How do you cover exposed aromatic rings on a protein surface while satisfying the charged groups beside them? The rings favor greasy company, but charges are costly to bury without a partner. That is the problem this site on CoA pyrophosphatase poses for a 91-residue helical minibinder. The structures and binding changes described here are computational predictions, not experimental observations.

Target: MAGEAVGFFAMASLWDTLGDLPGEHSGDRPATAAVLVPLFEDESDVVRVVITKRPDHMPSHPGQLAFPGGKIDPVDESVLAAALREADEEVGIEPHQVTPLGFLEPVSTNRFDVVVAPVVGRLNGIPKLVPDPAEVAATMVPPLHYFLNEDRWRTENWSGHELWFIEVEGEVLWGASAAIMRSLLAVIRGR

Starting binder: SEGETEEERRRREEYQNEYRDRFLRIYPKALLLAEKGPYPAEVKAKIRAIARRYKPRMQRLEEEKAPEEEFERLIEAFTRELRDLLRAYAQ

Folding the sequences together gives this model.
């Protein structure tokens, strides 16, 4: 019980650790998509993460939880620029509100040649999210320490690959987004 | 692979990926309900059994390069079986 409150009081160490992330995408393959992993401190200094939910009526990926992001556009000047553009478009996180901390390991999906580059960003203050209803049905801002409890995670084997799942506010984080969260947690734990 | 053109292979991979994604949107929620849902233990066991039965069938359709309509039928059957079970214990 007392040891689980350590996350609330180690925030300077968290930001230092995340600030040591690589400053650029570092995969063998070019990124085809980018996401922002947006972190901020709430009024009680709890670090929270912004997660979106796709609309349930969409023909593809209905109700899926994801970080803000999307395909890299030919006009994007960089992978970071793409992540920032998509976050602004989807949830109103403006680029100047984001301090980029660095890149997590890229995630390859089973879908063709998709390579997702996740960039961790620290938001300047508590965000005023403005979801675009065409892309986002809901937003959630769970505390980051929620994900540190391994009892909340489940795994399933699919064709020799381990898939991660975690329930978040009545929905399930899975697929590439779950893998990205797992990567973030590994960095936080010093692995 | 044999007798399959490059264009046919690409289209097959597209629908296989689409149906895998549809299955994986249902399957983890079923597992969550089997663990934490407000149902008696025997209903939770039935939810889990349904999910366990449909996962290998989905994987087999991929391995056998089944036609797209077989994937659609599988997703419909999985969804219907879960829905019918859960309606008996609605709310």
């Amino acid at each position: 019980m007392a040891g689980e409150a350590v996350g609330f009081f180690a925030m300077a160490s968290l930001w230092d650790t995340l600030g040591d992330l690589p400053g650029e995408h570092s995969g063998d393959r070019p990124a085809t998509a980018a996401v922002l992993v947006p972190l901020f401190e709430d009024e009680s200094d709890v670090v929270r993460v912004v997660i979106t939910k796709r609309p349930d009526h969409m023909p593809s990926h209905p109700g899926q939880l994801a970080f803000p992001g999307g395909k890299i556009d030919p006009v994007d000047e960089s992978v970071l620029a793409a992540a920032l553009r998509e976050a602004d478009e989807e949830v109103g996180i403006e680029p100047h509100q984001v301090t980029p901390l660095g890149f997590l390991e890229p995630v390859s999906t089973n879908r063709f040649d998709v390579v997702v580059a996740p960039v961790v960003g620290r938001l300047n203050g508590i965000p005023k999210l403005v979801p675009d209803p065409a892309e986002v049905a809901a937003t959630m801002v769970p505390p980051l320490h929620y994900f540190l409890n391994e009892d909340r995670w489940r795994t399933e084997n699919w064709s020799g690959h381990e898939l991660w799942f975690i329930e978040v506010e009545g929905e399930v984080l899975w697929g590439a987004s779950a893998a990205i969260m797992r990567s973030l947690l590994a960095v936080i734990r010093g692995r | 692979s044999e007798g399959e053109t490059e264009e046919e292979r690409r289209r097959r991979e597209e629908y296989q990926n689409e149906y895998r994604d549809r299955f994986l949107r249902i399957y983890p929620k079923a597992l969550l309900l089997a663990e934490k849902g407000p149902y008696p233990a025997e209903v939770k066991a039935k939810i889990r059994a349904i999910a366990r039965r449909y996962k290998p069938r989905m994987q087999r359709l991929e391995e056998e390069k089944a036609p797209e309509e077989e994937f659609e039928r599988l997703i419909e059957a999985f969804t219907r079986e879960l829905r019918d079970l859960l309606r008996a214990y609605a709310q």

Substitutions are always in the binder. Each candidate is built on the current lead, initially the starting design, and compared with it.

The first candidate is R25K+E35N. On helix 1, R25 rests against target H61, P62 and W174, while E35 forms a salt bridge with target R154. Claim: this variant is predicted to bind better. Agree or disagree?

Result: Disagree; it does worse, with no reliable bound structure. Losing the salt bridge may be responsible, but neither substitution is isolated.

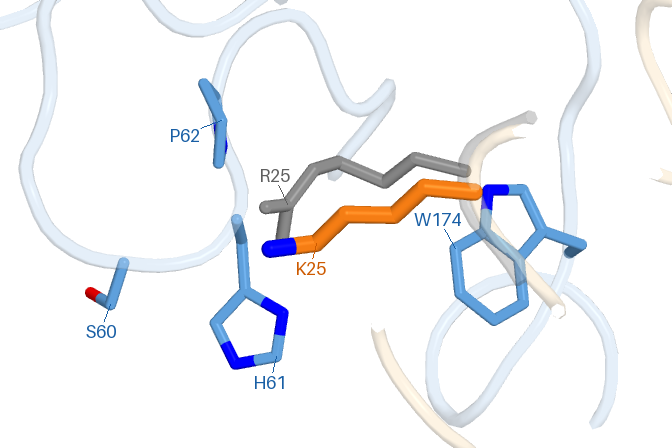
R25K near target H61, P62 and W174, with the old side chain gray, the new one orange and target residues blue. In every panel, a dashed line is a polar contact in that particular model; some don't hold up in repeat predictions, and the text doesn't count them.

On helix 2, K55 pairs with target E156, hydrogen-bonds to the backbone of N157 and leans on W158. True or false: K55N weakens predicted binding?

Result: False; it is about equal, and the lead stays. N55 only grazes target W158, while binder E62 settles against that ring, perhaps compensating.

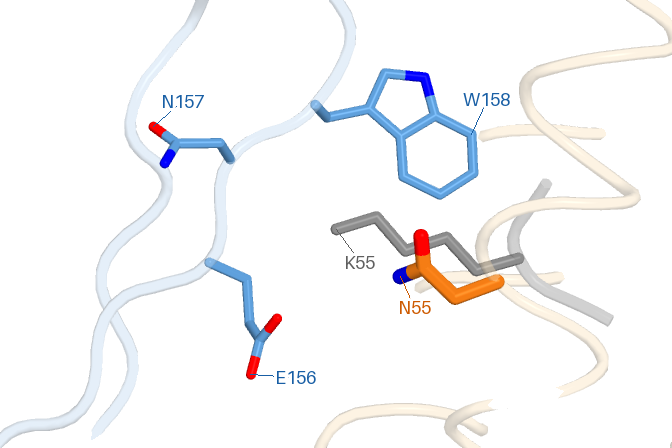
K55N beside target E156, N157 and W158.

Binder E18 has no stable partner, Q59 lies against target W158, and E62 brushes the same ring. Is E18M+Q59M+E62V an upgrade?

Result: No, a predicted downgrade. The binder cannot be placed with confidence, so contacts offer no explanation.

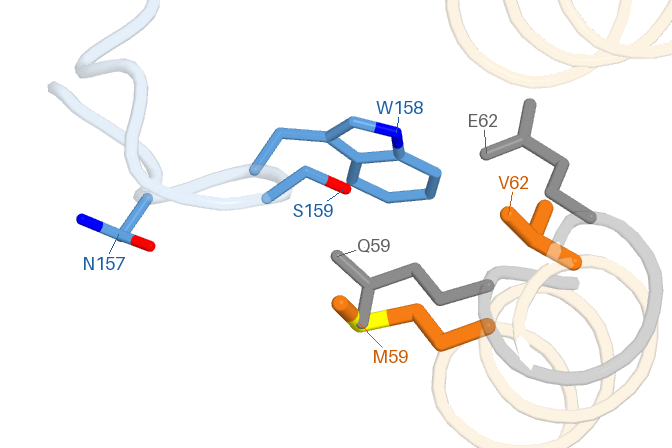
Q59M+E62V near target N157, W158 and S159.

E13L replaces a helix 1 glutamate that just reaches target F112. Claim: predicted binding improves. Agree or disagree?

Result: Disagree; it is about equal and is not kept. L13 finds no lasting contact, and binder R25 slips off target H61. The position seems too peripheral to matter.

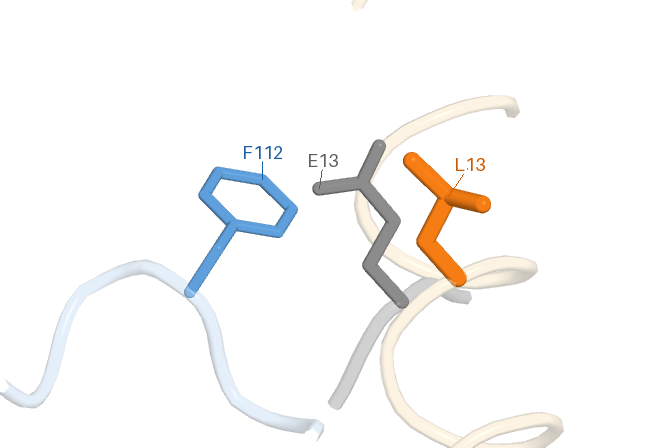
E13L near target F112.

R25V shortens the arginine lying along target H61, P62 and W174. True or false: the modelled binder no longer holds on as well?

Result: False; it does about as well, and the lead is unchanged. V25 skims target P62 and W174, and binder L24 loses target L163. Arginine's reach and charge appear dispensable.

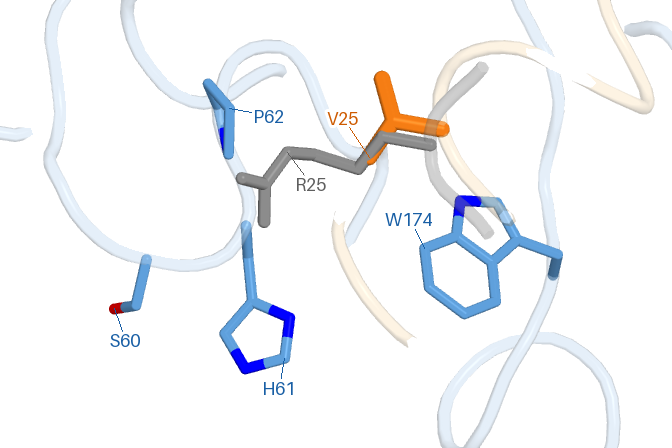
R25V beside target H61, P62 and W174.

R25Q+L32F changes that same arginine and a helix 1 leucine that meets target E167 and V172. Is it an upgrade?

Result: Yes, a predicted upgrade, and the new lead. Q25 lightly contacts target P62, Q64 and W174, F32 rests on target E167, and binder K36 loses its salt bridge to that glutamate. These contacts do not explain the gain, which belongs to the pair.

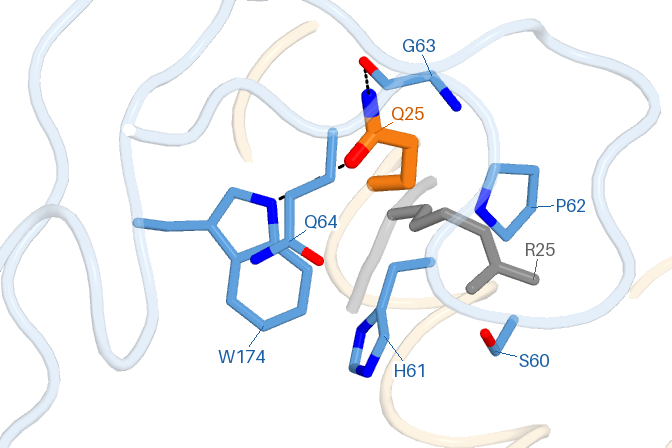
R25Q among target P62, Q64 and W174.

E18Q+K29E alters the unengaged E18 and reverses the charge of K29, which pairs with target E171. Claim: this beats the current lead in predicted binding. Agree or disagree?

Result: Disagree; it is far worse, and no dependable complex emerges. Repulsion between E29 and target E171 is a plausible cause, though E18Q comes along too.

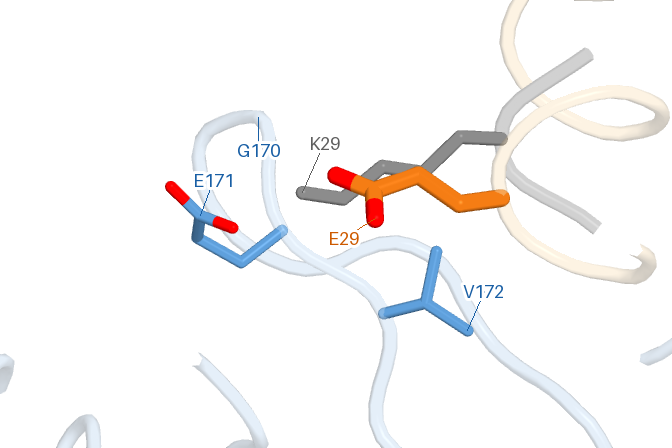
K29E near target G170, E171 and V172.

Binder R20 lies against target W158, L24 nestles among target W158, F165 and W174, and K29 bridges to target E171. True or false: R20F+L24I+K29N lowers predicted affinity?

Result: True, by a wide margin, leaving the binding mode uncertain. Isoleucine branches nearer the backbone than leucine and may fit the aromatic cluster poorly, while asparagine gives up the charge pair. Any of the substitutions could contribute.

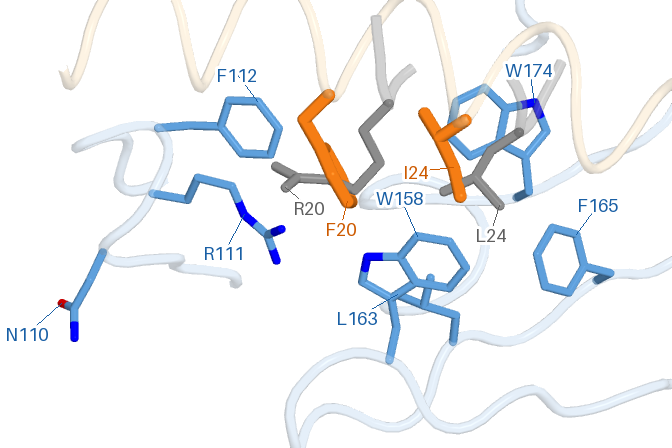
R20F+L24I with target N110, W158, F165 and W174.

Binder D21 hydrogen-bonds to target H61, L24 occupies the aromatic cluster, and Q25 brushes target P62, Q64 and W174. Is D21Q+L24V+Q25I an upgrade?

Result: No, a large predicted downgrade, without a trustworthy structure. Valine may be too short to fill leucine's place, but the accompanying changes cloud that inference.

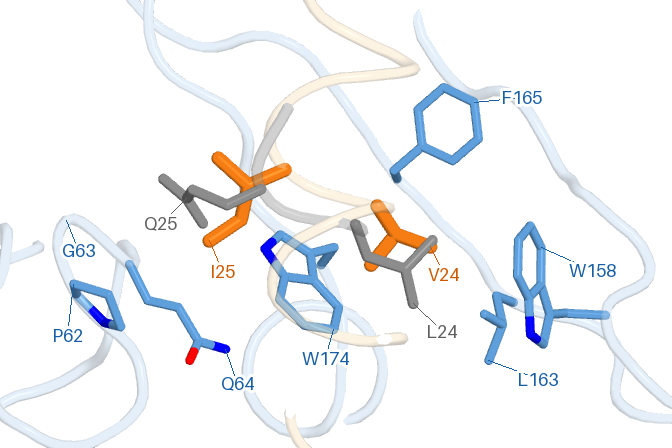
L24V+Q25I with target Q64, W158, F165 and W174.

D21H+K55I replaces the aspartate bonded to target H61 and the lysine spanning target E156, N157 and W158. Claim: computed binding gets stronger. Agree or disagree?

Result: Disagree; it is about equal, so the lead stands. H21 hydrogen-bonds to target H61 and N110, and I55 keeps only W158. Binder Y27, L31 and F32 pick up target E156, R154 and F165, respectively. Gains and losses may cancel.

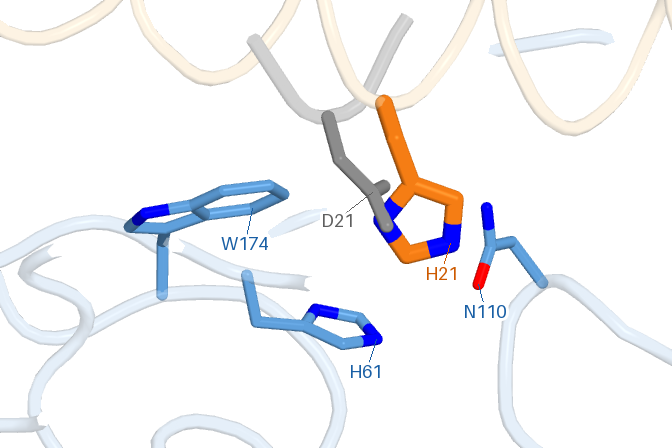
D21H near target H61, N110 and W174.

E18W+Q25F+E62Y puts aromatic rings at the partnerless E18, at Q25 beside target P62, Q64 and W174, and at E62, now hydrogen-bonded to target W158. True or false: predicted binding suffers?

Result: True, severely, and the binder has no convincing placement. The added bulk may crowd the interface, though no single ring can be blamed.

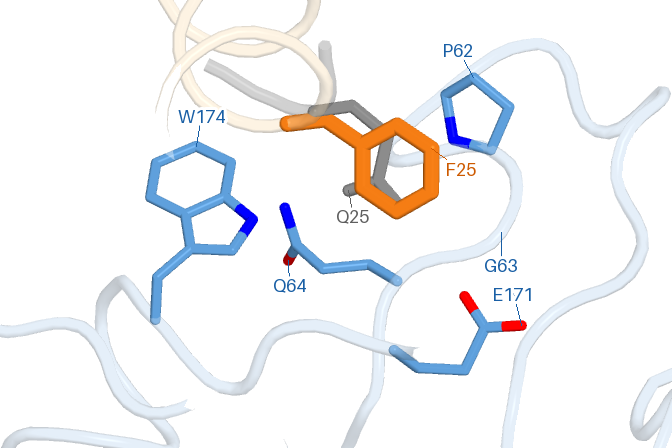
Q25F among target P62, Q64 and W174.

Binder N17 touches target N110, Y19 makes no lasting target contact, and M58 on helix 2 presses against target W158. Is N17S+Y19K+M58V an upgrade?

Result: Yes, a predicted upgrade, and all three substitutions carry forward. S17 eases away from target N110, K19 stays unengaged, and V58 retains target W158. Binder Y27 gains a hydrogen bond to target E156, while K29 and F32 meet target V172 and F165, respectively. Smaller side chains may let the helices seat better.

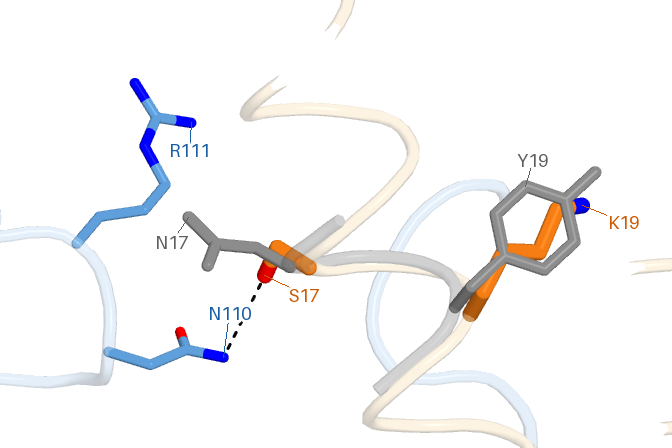
N17S+Y19K near target N110 and R111.

Binder D21 contacts target H61 and W174, E35 pairs with target R154, and K55 with target E156. Claim: D21T+E35T+K55R is a better binder in the model. Agree or disagree?

Result: Disagree; it is far worse, with no well-defined complex. Position 55 has tolerated other changes, so the lost carboxylates are suspects, as is threonine's poor fit to helices.

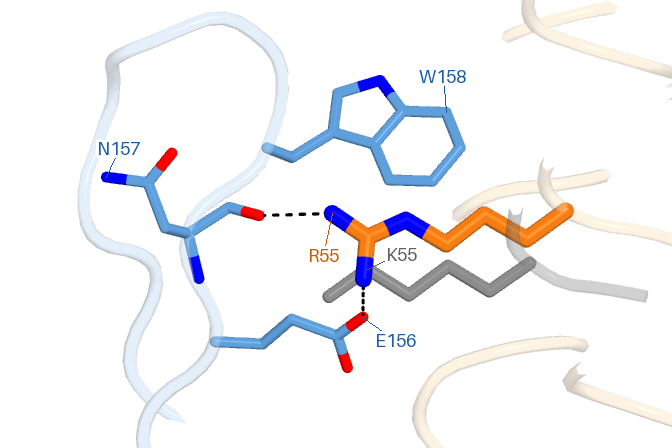
K55R beside target E156, N157 and W158.

E35D+K55H shortens the acid facing target R154 and replaces the lysine facing target E156. True or false: predicted binding falls below the current lead's?

Result: True, far below, and the bound arrangement is unresolved. Aspartate may lack the reach for target R154, although histidine could also be at fault.

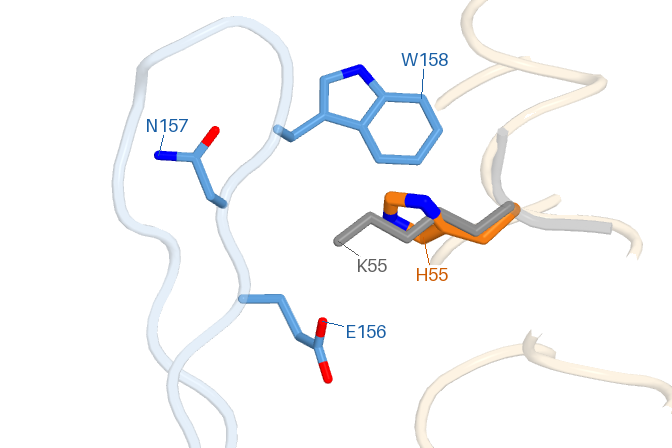
K55H beside target E156, N157 and W158.

P28 sits within helix 1, its ring against target F165 and V172. Is P28G an upgrade?

Result: Yes, a large predicted upgrade, and the new lead. G28 hardly touches those residues, but binder Q25 now meets target Q64, and E62 rests on target W158. Binder K36 regains its bridge to target E167 and escapes the like charge of target R154. Removing proline probably relieves crowding or helix strain, letting other residues fit.

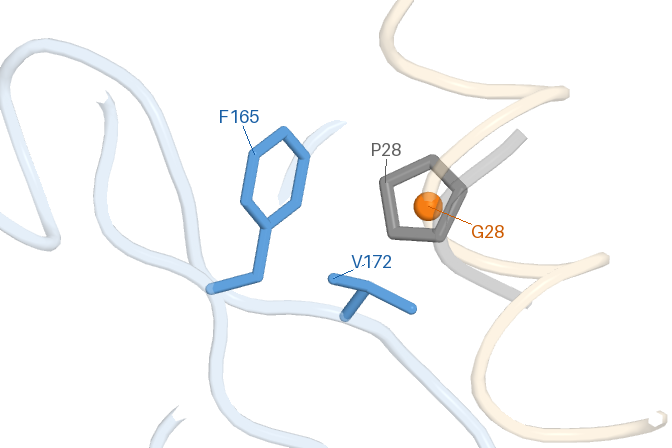
P28G facing target F165 and V172.

E13L returns on this lead, where E13 has no persistent target contact. Claim: this time it raises predicted affinity. Agree or disagree?

Result: Disagree; it is again about equal and is dropped. L13 also stays unengaged, consistent with a position outside the interface.

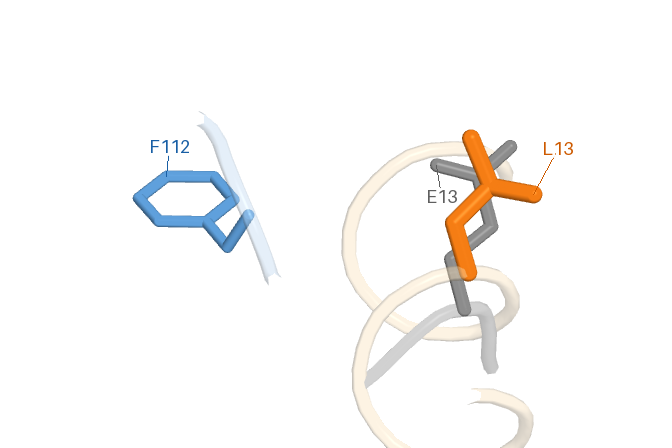
E13L with target F112.

Binder G28 skims target F165 and V172, K36 pairs with target E167, and E62 hydrogen-bonds to target W158. True or false: G28S+K36R+E62L weakens modelled binding?

Result: True, it does worse. S28 presses on target F165 and V172, R36 keeps the bridge but nears positive target R154, and L62 touches target W158 without a hydrogen bond. Binder D21 loses its bond to target H61, and L24 and L31 lose target L163 and E156. Crowding, repulsion and lost bonds could each play a part.

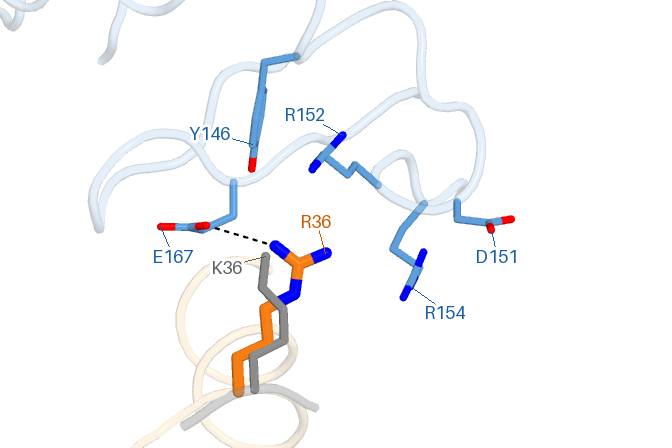
K36R near target R152, R154 and E167.

The best design overall is therefore N17S+Y19K+R25Q+P28G+L32F+M58V, predicted to bind far better than the start, with a confidently modelled interface.

Final binder: SEGETEEERRRREEYQSEKRDRFLQIYGKALFLAEKGPYPAEVKAKIRAIARRYKPRVQRLEEEKAPEEEFERLIEAFTRELRDLLRAYAQ

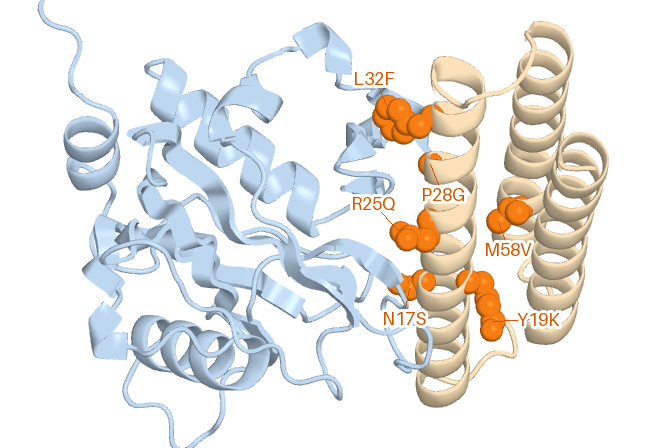
The final complex, with the target pale blue, the binder pale orange and side chains that differ from the start as orange spheres.

What does this target want? The predictions favor a helix lying close across its aromatic patch, with binder L24 against target W158, L163 and W174, and F32 covering target F165 and V172. Between them, glycine at position 28 is the only improvement traced to a single substitution. Binder R20, F23, V58, Q59 and E62 surround target W158.

Around that core, they favor matched polar partners: binder K29 for target E171, E35 for target R154, and K36 for target E167, with hydrogen bonds from D21 to target H61, Q25 to target W174, and Y27 to target E156. Binder position 13 and the salt bridge at 55 look negotiable.

The predictions argue against proline at binder position 28. More tentatively, since these changes come only in combinations, they disfavor isoleucine or valine at 24, replacing K29, E35 or E62, and adding several large rings at once.